The surface this binder covers is a run of small, greasy helix residues, mostly alanine and leucine, edged by acidic side chains and continuing through a loop into a strand. It belongs to a Halobacterial output domain-containing protein from Halobellus, and the binder is an antibody Fv, a paired VH and VL. Every structure and outcome described here was computed by a predictive model; none has been tested at the bench.

Target: MEYSPRPETVSGAVVSAVADAEDVSPLELTPLASVLDPDALDALFASDSMAIEEVRFDYEGYTVVIDDNRDVTLLE

Starting VH and VL: VH: QVQLVQSGAEVKKPGSSVKVSCKASGGTFSNHFVSWVRQAPGQGLEWMGGILPNVGFTNYAQKFQGRVTITADESSAYMELSSLRSEDTAVYYCATWYVFDYDAAFTYWGQGTLVTVSS VL: DIQMTQSPSTLSASVGDRVTITCRASQNVNSDLAWYQQKPGKAPNLLIYKASTLHTGVPSRFSGSGSGTEFTLTISSLQPDDLATYYCQQYYRRYTFGQGTKVEVK

Folding the sequences together gives this model.
Amino acid sequence: MEYSPRPETVSGAVVSAVADAEDVSPLELTPLASVLDPDALDALFASDSMAIEEVRFDYEGYTVVIDDNRDVTLLE
Amino acid sequence: QVQLVQSGAEVKKPGSSVKVSCKASGGTFSNHFVSWVRQAPGQGLEWMGGILPNVGFTNYAQKFQGRVTITADESSAYMELSSLRSEDTAVYYCATWYVFDYDAAFTYWGQGTLVTVSS
Amino acid sequence: DIQMTQSPSTLSASVGDRVTITCRASQNVNSDLAWYQQKPGKAPNLLIYKASTLHTGVPSRFSGSGSGTEFTLTISSLQPDDLATYYCQQYYRRYTFGQGTKVEVK
Repeated sequence: MEYSPRPETVSGAVVSAVADAEDVSPLELTPLASVLDPDALDALFASDSMAIEEVRFDYEGYTVVIDDNRDVTLLE
Repeated sequence: QVQLVQSGAEVKKPGSSVKVSCKASGGTFSNHFVSWVRQAPGQGLEWMGGILPNVGFTNYAQKFQGRVTITADESSAYMELSSLRSEDTAVYYCATWYVFDYDAAFTYWGQGTLVTVSS
Repeated sequence: DIQMTQSPSTLSASVGDRVTITCRASQNVNSDLAWYQQKPGKAPNLLIYKASTLHTGVPSRFSGSGSGTEFTLTISSLQPDDLATYYCQQYYRRYTFGQGTKVEVK
């Protein structure tokens, strides 16, 4: 098993969760970058020092919710 | 280096609203978390809320929830405070940090905007 | 909300003195603590972030230490230019400032 000092990004987790829910490849989704800046989203969550209870946005027909534990939940 | 320039002093009546602006000179706010911090005369600093424009994320201090609205465009951020009272008399600062520095301390500060609420 | 309490509220010292300001958090904030200097009529300036990292351009006589709930700002040799009010600020959960410490030069 390969070790990585940088675990999966929040933006990658969002795309993966939606791709799984839609039962498609991530390449078939609308790019997340068309909704928000995924690098800025990742940077926000990379610092545990942000006072973030959650971030919400619409993507692929879901309301995506990311909490302060970086858990991704999809709501319809 | 971003330089923050705020709008001029305001005198307001109780019950009205004020909208203070903060402009990024020579840059944009797209990768900055932009906060508003106020300071009543002779008192300390109080965080009101902030916005990360290119994620569409806003966060408000509970004390100001429902009275403050923070918005932004390409190079400017705005704080609107409604239902003004005399205790809202304060200097209002914009303060920012660059998200790719990965540290949320306020690196950049505007010069402050005095808002006076009096009859 | 995480409350931040500074001590002392006012401090008077001579040029060359070692000055220590403390800041206590009501709960653990890890090392997510900043120190700011504010001179009369001016916006605050960042001195220290992550409890102990000196911001670019800040004189080396300033230092910070601590983690968890207790933090210290130290000025190793007070200068006349250090007349200011100093604020600690946690940024572990939202943002909360201490009430400030006014430093006066004798």

Numbering ran sequentially along each chain, not by an antibody scheme. In the starting model, VH supplied most of the greasy contact. V99, F100 and Y102 in CDR-H3 lay against the target's A40, A43 and neighbors, while L52 and V55 in CDR-H2 covered L44, A40 and L41. VL worked the loop, where its R94 paired in charge with the target's E53. Each mutant below was compared with the incumbent, the best design up to that point.

The first mutant combined VH F57→T + VH A104→P + VL N30→K + VL D32→N. VH F57 had rested on the target's I52 and V55, VH A104 on M50 and VL D32 on S49, while VL N30 had no steady contact. The combination appeared beneficial to predicted binding, by a plain margin, and became the incumbent. In the model, T57 kept V55 and its side chain hydrogen-bonded to the backbone of R56; P104 met S49 and A51; K30 came only loosely near D48; and N32 hydrogen-bonded to D48 while still touching S49. Removing a negative charge beside the acidic D48 may have helped, but the four substitutions were not separated.

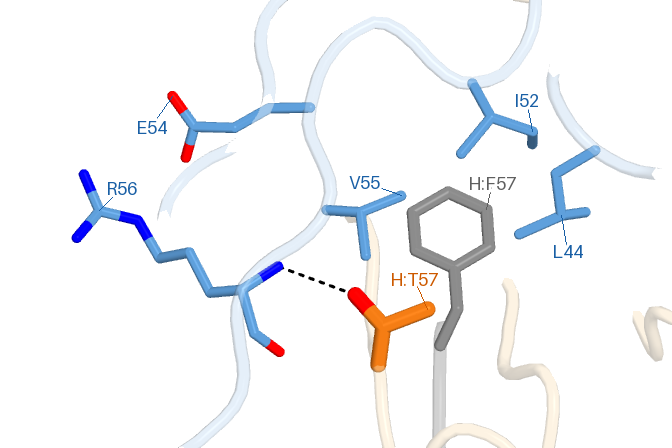
Gray is the old side chain, orange the new one and blue the target in this view of VH F57→T near L44, I52, E54, V55 and R56. Each close-up shows one of several predicted models, with close polar atoms joined by dashes; the description keeps to bonds found in a majority of the models.

Next came VH N54→I + VL Y91→P + VL R93→S + VL Y95→K. VH N54 had shared a backbone-to-backbone hydrogen bond with D37, and VL Y91 a bond from its own backbone to S49. VL R93 had touched M50 and formed salt bridges with E53 and D68, and VL Y95 had lain against A51. Checked in silico, the set looked like a severe downgrade in predicted binding, and the incumbent stayed. The model placed none of the new residues reliably, so their contacts cannot be read. Losing R93's positive charge opposite two acids probably hurt, though its share is unknown.

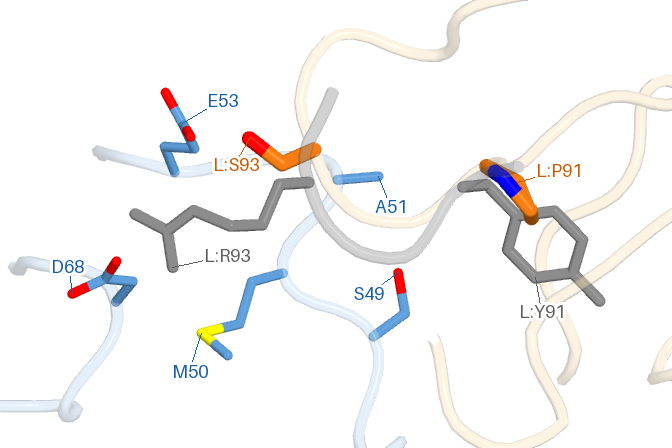
VL Y91→P and VL R93→S, laid onto the earlier design's pose, with target residues S49, M50, A51, E53 and D68.

VL R94→Y was a single substitution. R94 had bonded backbone to backbone with A51, lain along E53 and formed a salt bridge with it. Predicted outcome: a plain loss of affinity, so the incumbent was kept. Y94 retained the A51 bond and the contact with E53 but not the salt bridge. An uncharged tyrosine cannot replace that charge pairing, which is the likely reason.

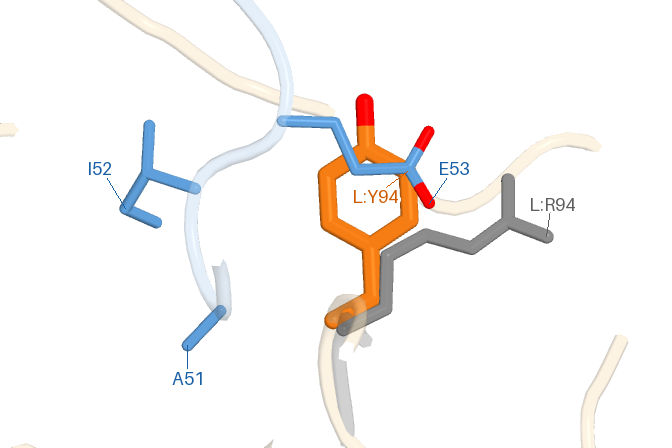
VL R94→Y beside target residues A51, I52 and E53.

VH F100→V changed a CDR-H3 side chain that had covered D39, A40 and A43. Per the run, it appeared to compromise predicted binding badly, and the incumbent stood. V100 made only slight contact with A43, although VH N59's side chain gained a hydrogen bond to the backbone of A51. Valine is much smaller than phenylalanine and probably left the helix surface poorly covered.

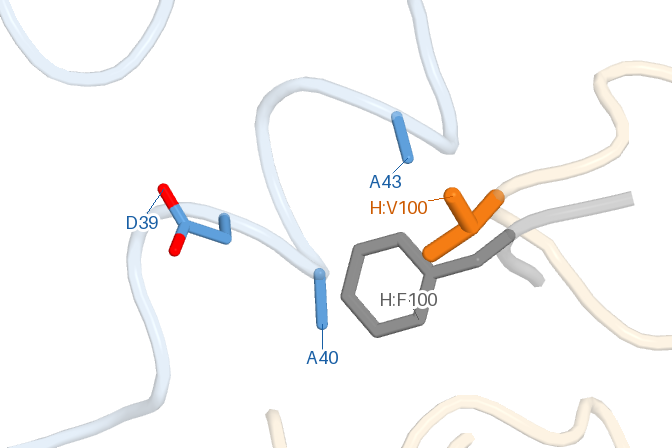
VH F100→V over target residues D39, A40 and A43.

VH N54→S altered the CDR-H2 residue whose backbone bonded with that of D37. Relative to the incumbent, the substitution likely made a tighter binder, by a plain predicted margin, and it was carried forward. S54 kept the same backbone bond and showed no new contact, so the contacts do not explain the gain.

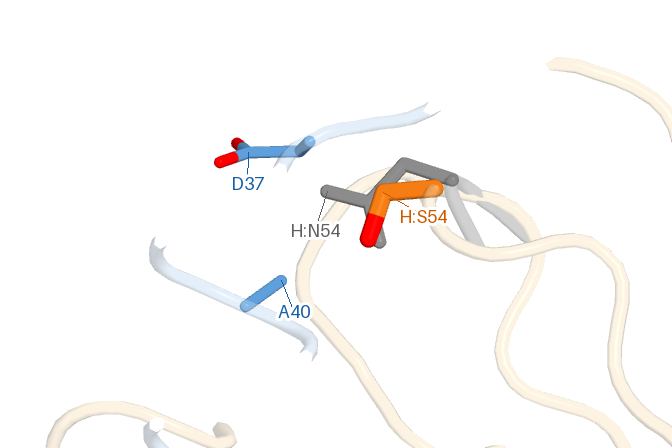
VH N54→S near target residues D37 and A40.

Then VH S54→P + VH T57→N + VH Y102→F + VL Y92→S were tried together. S54 had held the backbone bond with D37; T57 had touched V55 and bonded to R56's backbone; Y102 had covered A43 and A46; and Y92 had made backbone bonds with M50 and A51 while touching M50. The predicted binding verdict was much worsened, and the incumbent remained. P54 had no steady contact, N57 bonded to the backbones of E54 and R56, F102 kept only A43, and S92 kept only the M50 backbone bond. VH V55 also lost A40 and L41. Proline has no backbone N–H to offer, which may account for the lost D37 bond, but the overall drop cannot be assigned to one substitution.

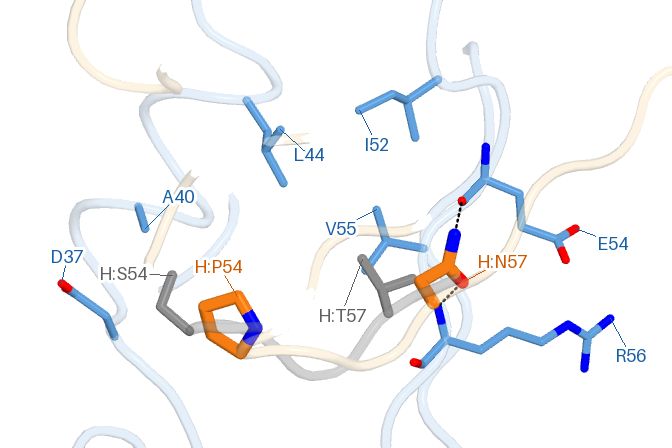
VH S54→P and VH T57→N near target residues D37, A40, L44, I52, E54, V55 and R56.

VH S54→N + VH T57→V + VL K30→N + VL N32→D restored three starting residues and placed a valine at VH 57. The incumbent's S54 held the D37 backbone bond, T57 touched V55 and bonded to R56's backbone, K30 sat loosely by D48, and N32 bonded to D48 and touched S49. The combination appeared detrimental to predicted binding, plainly so, and was dropped. N54 actually added a hydrogen bond to D37, but V57 kept only V55, N30 touched nothing steadily and D32 kept only S49. Returning a negative charge near D48 may have contributed, unproven in a group of four.

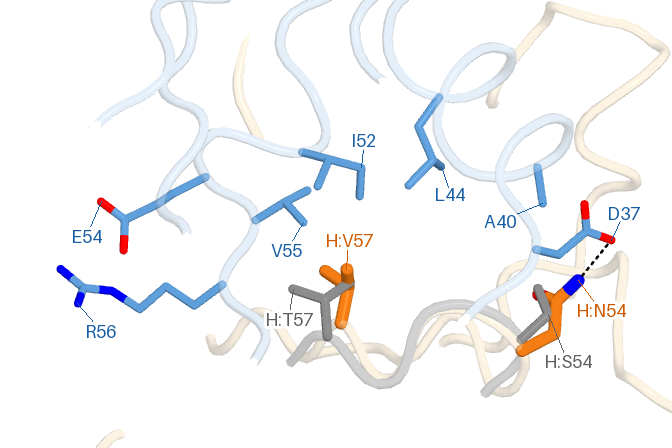
VH S54→N and VH T57→V near target residues D37, A40, L44, I52, E54, V55 and R56.

VH F33→S + VH N59→R + VH P104→Y + VL N32→G touched both chains. F33 had covered I52, N59's side chain had bonded to the backbone of E54, P104 had met S49 and A51, and N32 had bonded to D48 and touched S49. Checked in silico, this mutant looked like a large downgrade in predicted binding, leaving the incumbent in place. No new side chain had a dependable position. Serine offers far less greasy surface than F33 did, a possible factor among four.

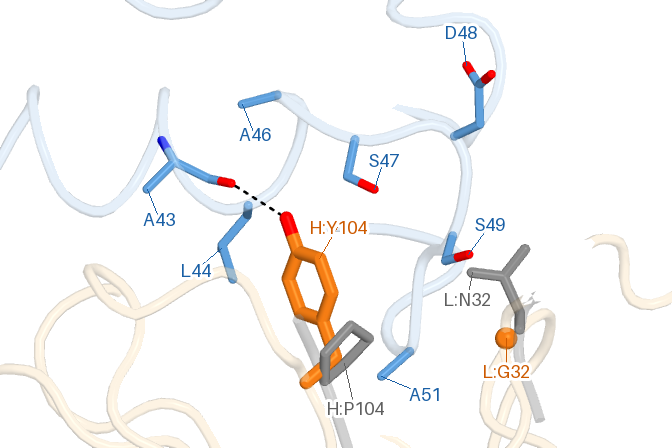
VH P104→Y and VL N32→G near target residues A43, L44, A46, S47, D48, S49 and A51.

VL R94→F returned to the arginine that bonded with A51's backbone and formed a salt bridge with E53. Predicted outcome: a plain loss of affinity; the incumbent was retained. F94 kept the backbone bond and lay against E53, but the salt bridge was gone, as was VL Y92's backbone bond with A51. A nonpolar ring is probably a poor partner for an acidic side chain.

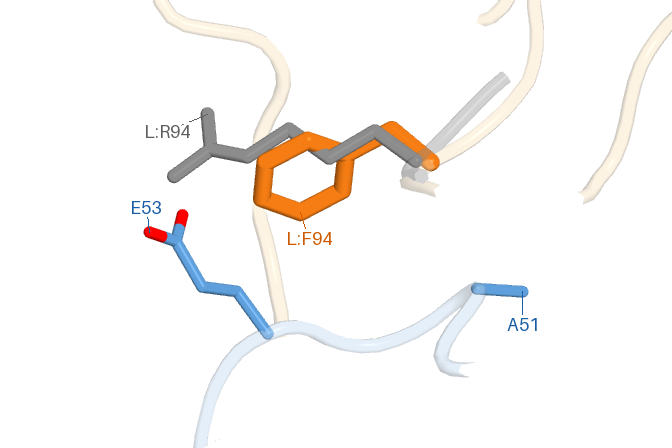
VL R94→F beside target residues A51 and E53.

VL K30→S replaced a lysine in only loose contact with D48. Per the run, it appeared neutral for predicted binding, and the incumbent was not replaced. S30 formed a hydrogen bond to D48, perhaps making up for the lost positive charge.

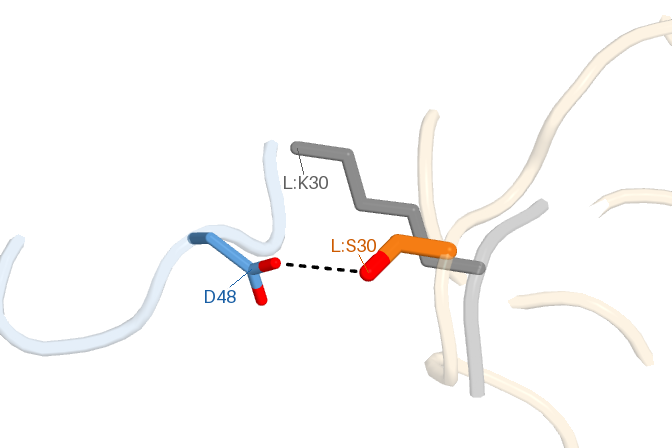
VL K30→S near target residue D48.

VH F100→I revisited the phenylalanine over D39, A40 and A43. Relative to the incumbent, it likely made a much looser binder, by prediction, and was not kept. I100 touched D39 alone. Isoleucine is greasy but lacks the broad aromatic ring, which probably explains the lost alanine contacts.

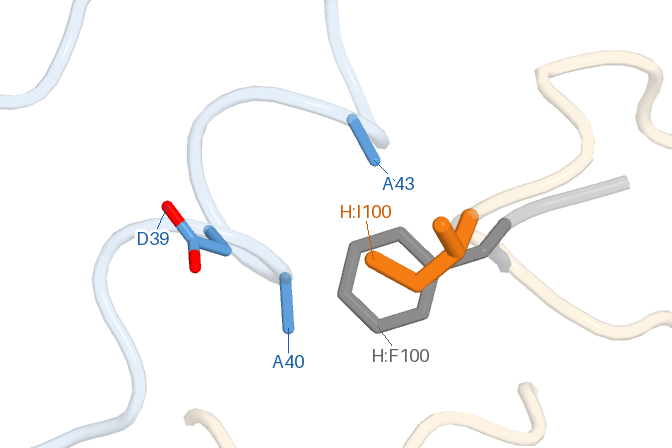
VH F100→I over target residues D39, A40 and A43.

VH W97→I changed a CDR-H3 tryptophan lying against L44. The predicted binding verdict was much worsened, and the incumbent stayed. I97 shifted to M50, VH F33 also reached M50, and VL N32 lost both D48 and S49. Isoleucine is far smaller than tryptophan, so the likely cost was support for the surrounding contacts as well as its own.

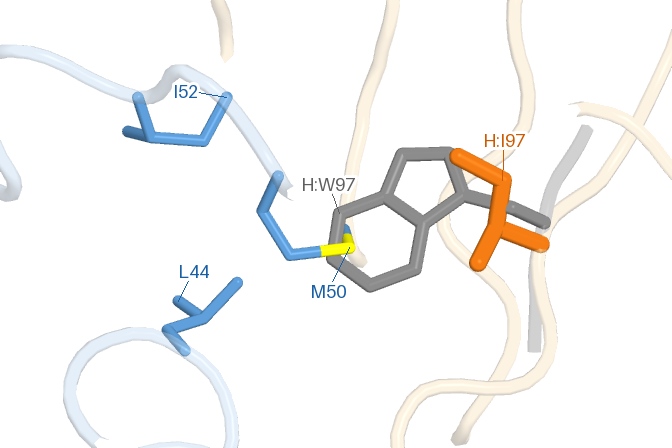
VH W97→I near target residues L44, M50 and I52.

VL R94→N tested a smaller polar residue where arginine bonded with A51's backbone and paired with E53. It appeared inconsequential for predicted binding, so the incumbent was unchanged. N94 kept the backbone bond and the contact with E53, and added a hydrogen bond to E53, though VL R93 lost its own salt bridge there. Asparagine's polarity may have partly stood in for the missing charge.

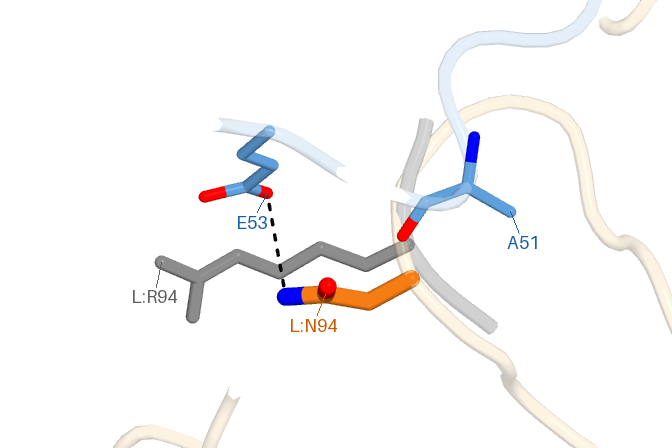
VL R94→N beside target residues A51 and E53.

VH V55→F enlarged the residue touching A40 and L41. Checked in silico, it looked like a wash in predicted binding, and the incumbent held. F55 spread over L36, L41, L44, V55 and F57, but S54's backbone bond with D37 disappeared, as did T57's contact with V55. The larger greasy surface was probably offset by those losses.

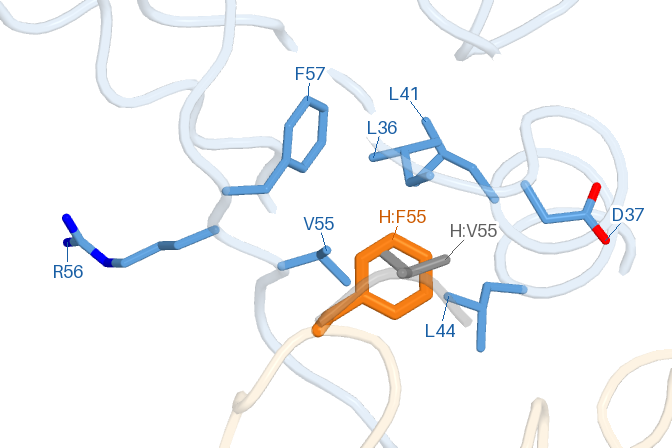
VH V55→F near target residues L36, D37, L41, L44, V55, R56 and F57.

VL Y92→V replaced a tyrosine that touched M50 and made backbone bonds with M50 and A51. Predicted outcome: no change in affinity, and no change of incumbent. V92 instead bonded through its backbone to S49, while VL N32 lost its bond to D48. The contacts do not clearly show why so much rearrangement cost nothing.

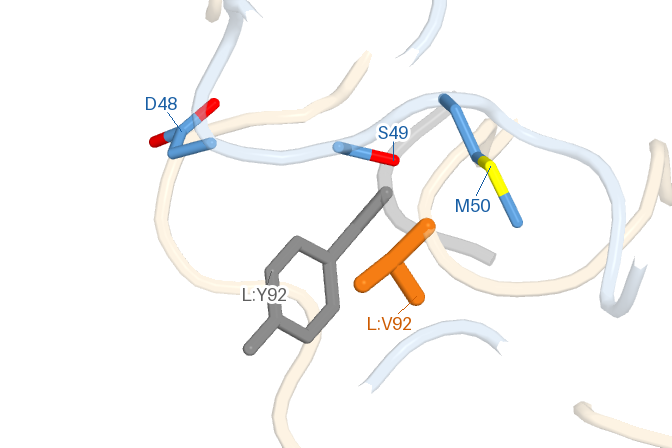
VL Y92→V near target residues D48, S49 and M50.

VL Y95→F removed a hydroxyl from a residue lying against A51. Per the run, it appeared to boost predicted binding plainly, and the mutant became the incumbent. F95 touched both A51 and I52, and VH Y102's backbone gained a hydrogen bond to S47, though VH W97 lost L44 and VL N32 lost D48. A less polar ring probably suited these greasy neighbors better.

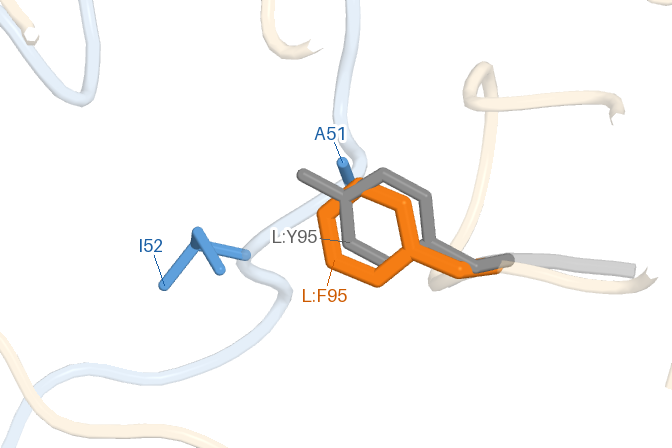
VL Y95→F near target residues A51 and I52.

VH S54→A + VH V55→L + VH F100→L + VL R94→W were combined. S54 had held the D37 backbone bond, V55 had touched A40 and L41, F100 had covered D39, A40 and A43, and R94 had bonded with A51's backbone and paired with E53. Relative to the incumbent, the set likely made a much looser binder, by prediction, and was rejected. A54 made only faint contacts, L55 met L36 and L41, L100 kept only D39, and W94 moved to M50 and I52. Losing the aromatic ring at VH 100 is a likely contributor, but the set does not isolate it.

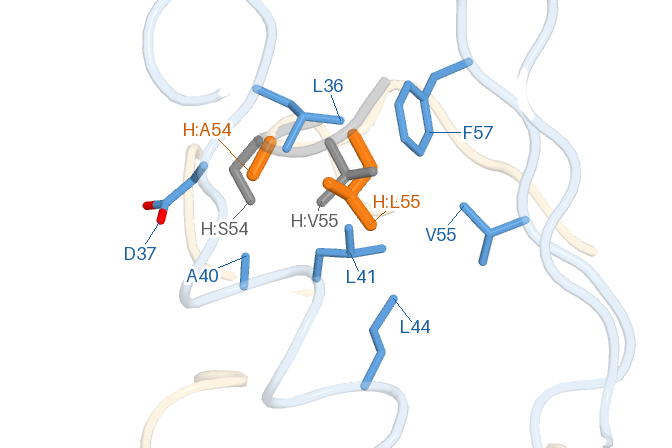
VH S54→A and VH V55→L near target residues L36, D37, A40, L41, L44, V55 and F57.

The overall best was therefore the incumbent carrying VH N54→S, F57→T and A104→P with VL N30→K, D32→N and Y95→F. It was predicted to bind far better than the start.

Best VH and VL: VH: QVQLVQSGAEVKKPGSSVKVSCKASGGTFSNHFVSWVRQAPGQGLEWMGGILPSVGTTNYAQKFQGRVTITADESSAYMELSSLRSEDTAVYYCATWYVFDYDPAFTYWGQGTLVTVSS VL: DIQMTQSPSTLSASVGDRVTITCRASQNVKSNLAWYQQKPGKAPNLLIYKASTLHTGVPSRFSGSGSGTEFTLTISSLQPDDLATYYCQQYYRRFTFGQGTKVEVK

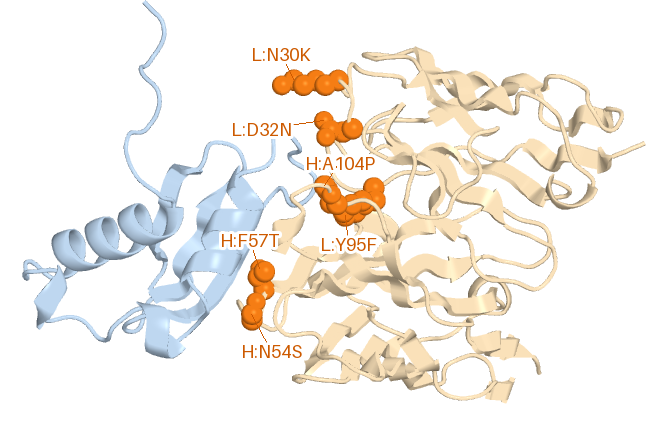
The whole final complex, with the target pale blue, the binder pale orange and side chains that differ from the start as orange spheres.

For this target, the predictions favor a broad aromatic at VH 100 against D39, A40 and A43: valine and isoleucine each fell far behind alone, and leucine did so within a group. They also favor keeping tryptophan at VH 97, where isoleucine failed badly. At VL 95, phenylalanine suited A51 and I52 better than tyrosine.

The acidic rim wants positive or at least polar partners. At VL 94, arginine and asparagine were predicted about equal facing E53, while tyrosine and phenylalanine were worse. VL R93, opposite E53 and D68, is sensibly kept, though its loss was tested only in a group. Near D48, a negative charge at VL 32 is best avoided, with the same caution.

Serine at VH 54 beat asparagine alone, for reasons the contacts leave open. Threonine at VH 57 and proline at VH 104 arrived in a favorable group, so their separate worth is unknown. VL 30, VL 92 and VH 55 each accepted a substitution without predicted gain or loss, which makes them gentler places to explore than the aromatic core.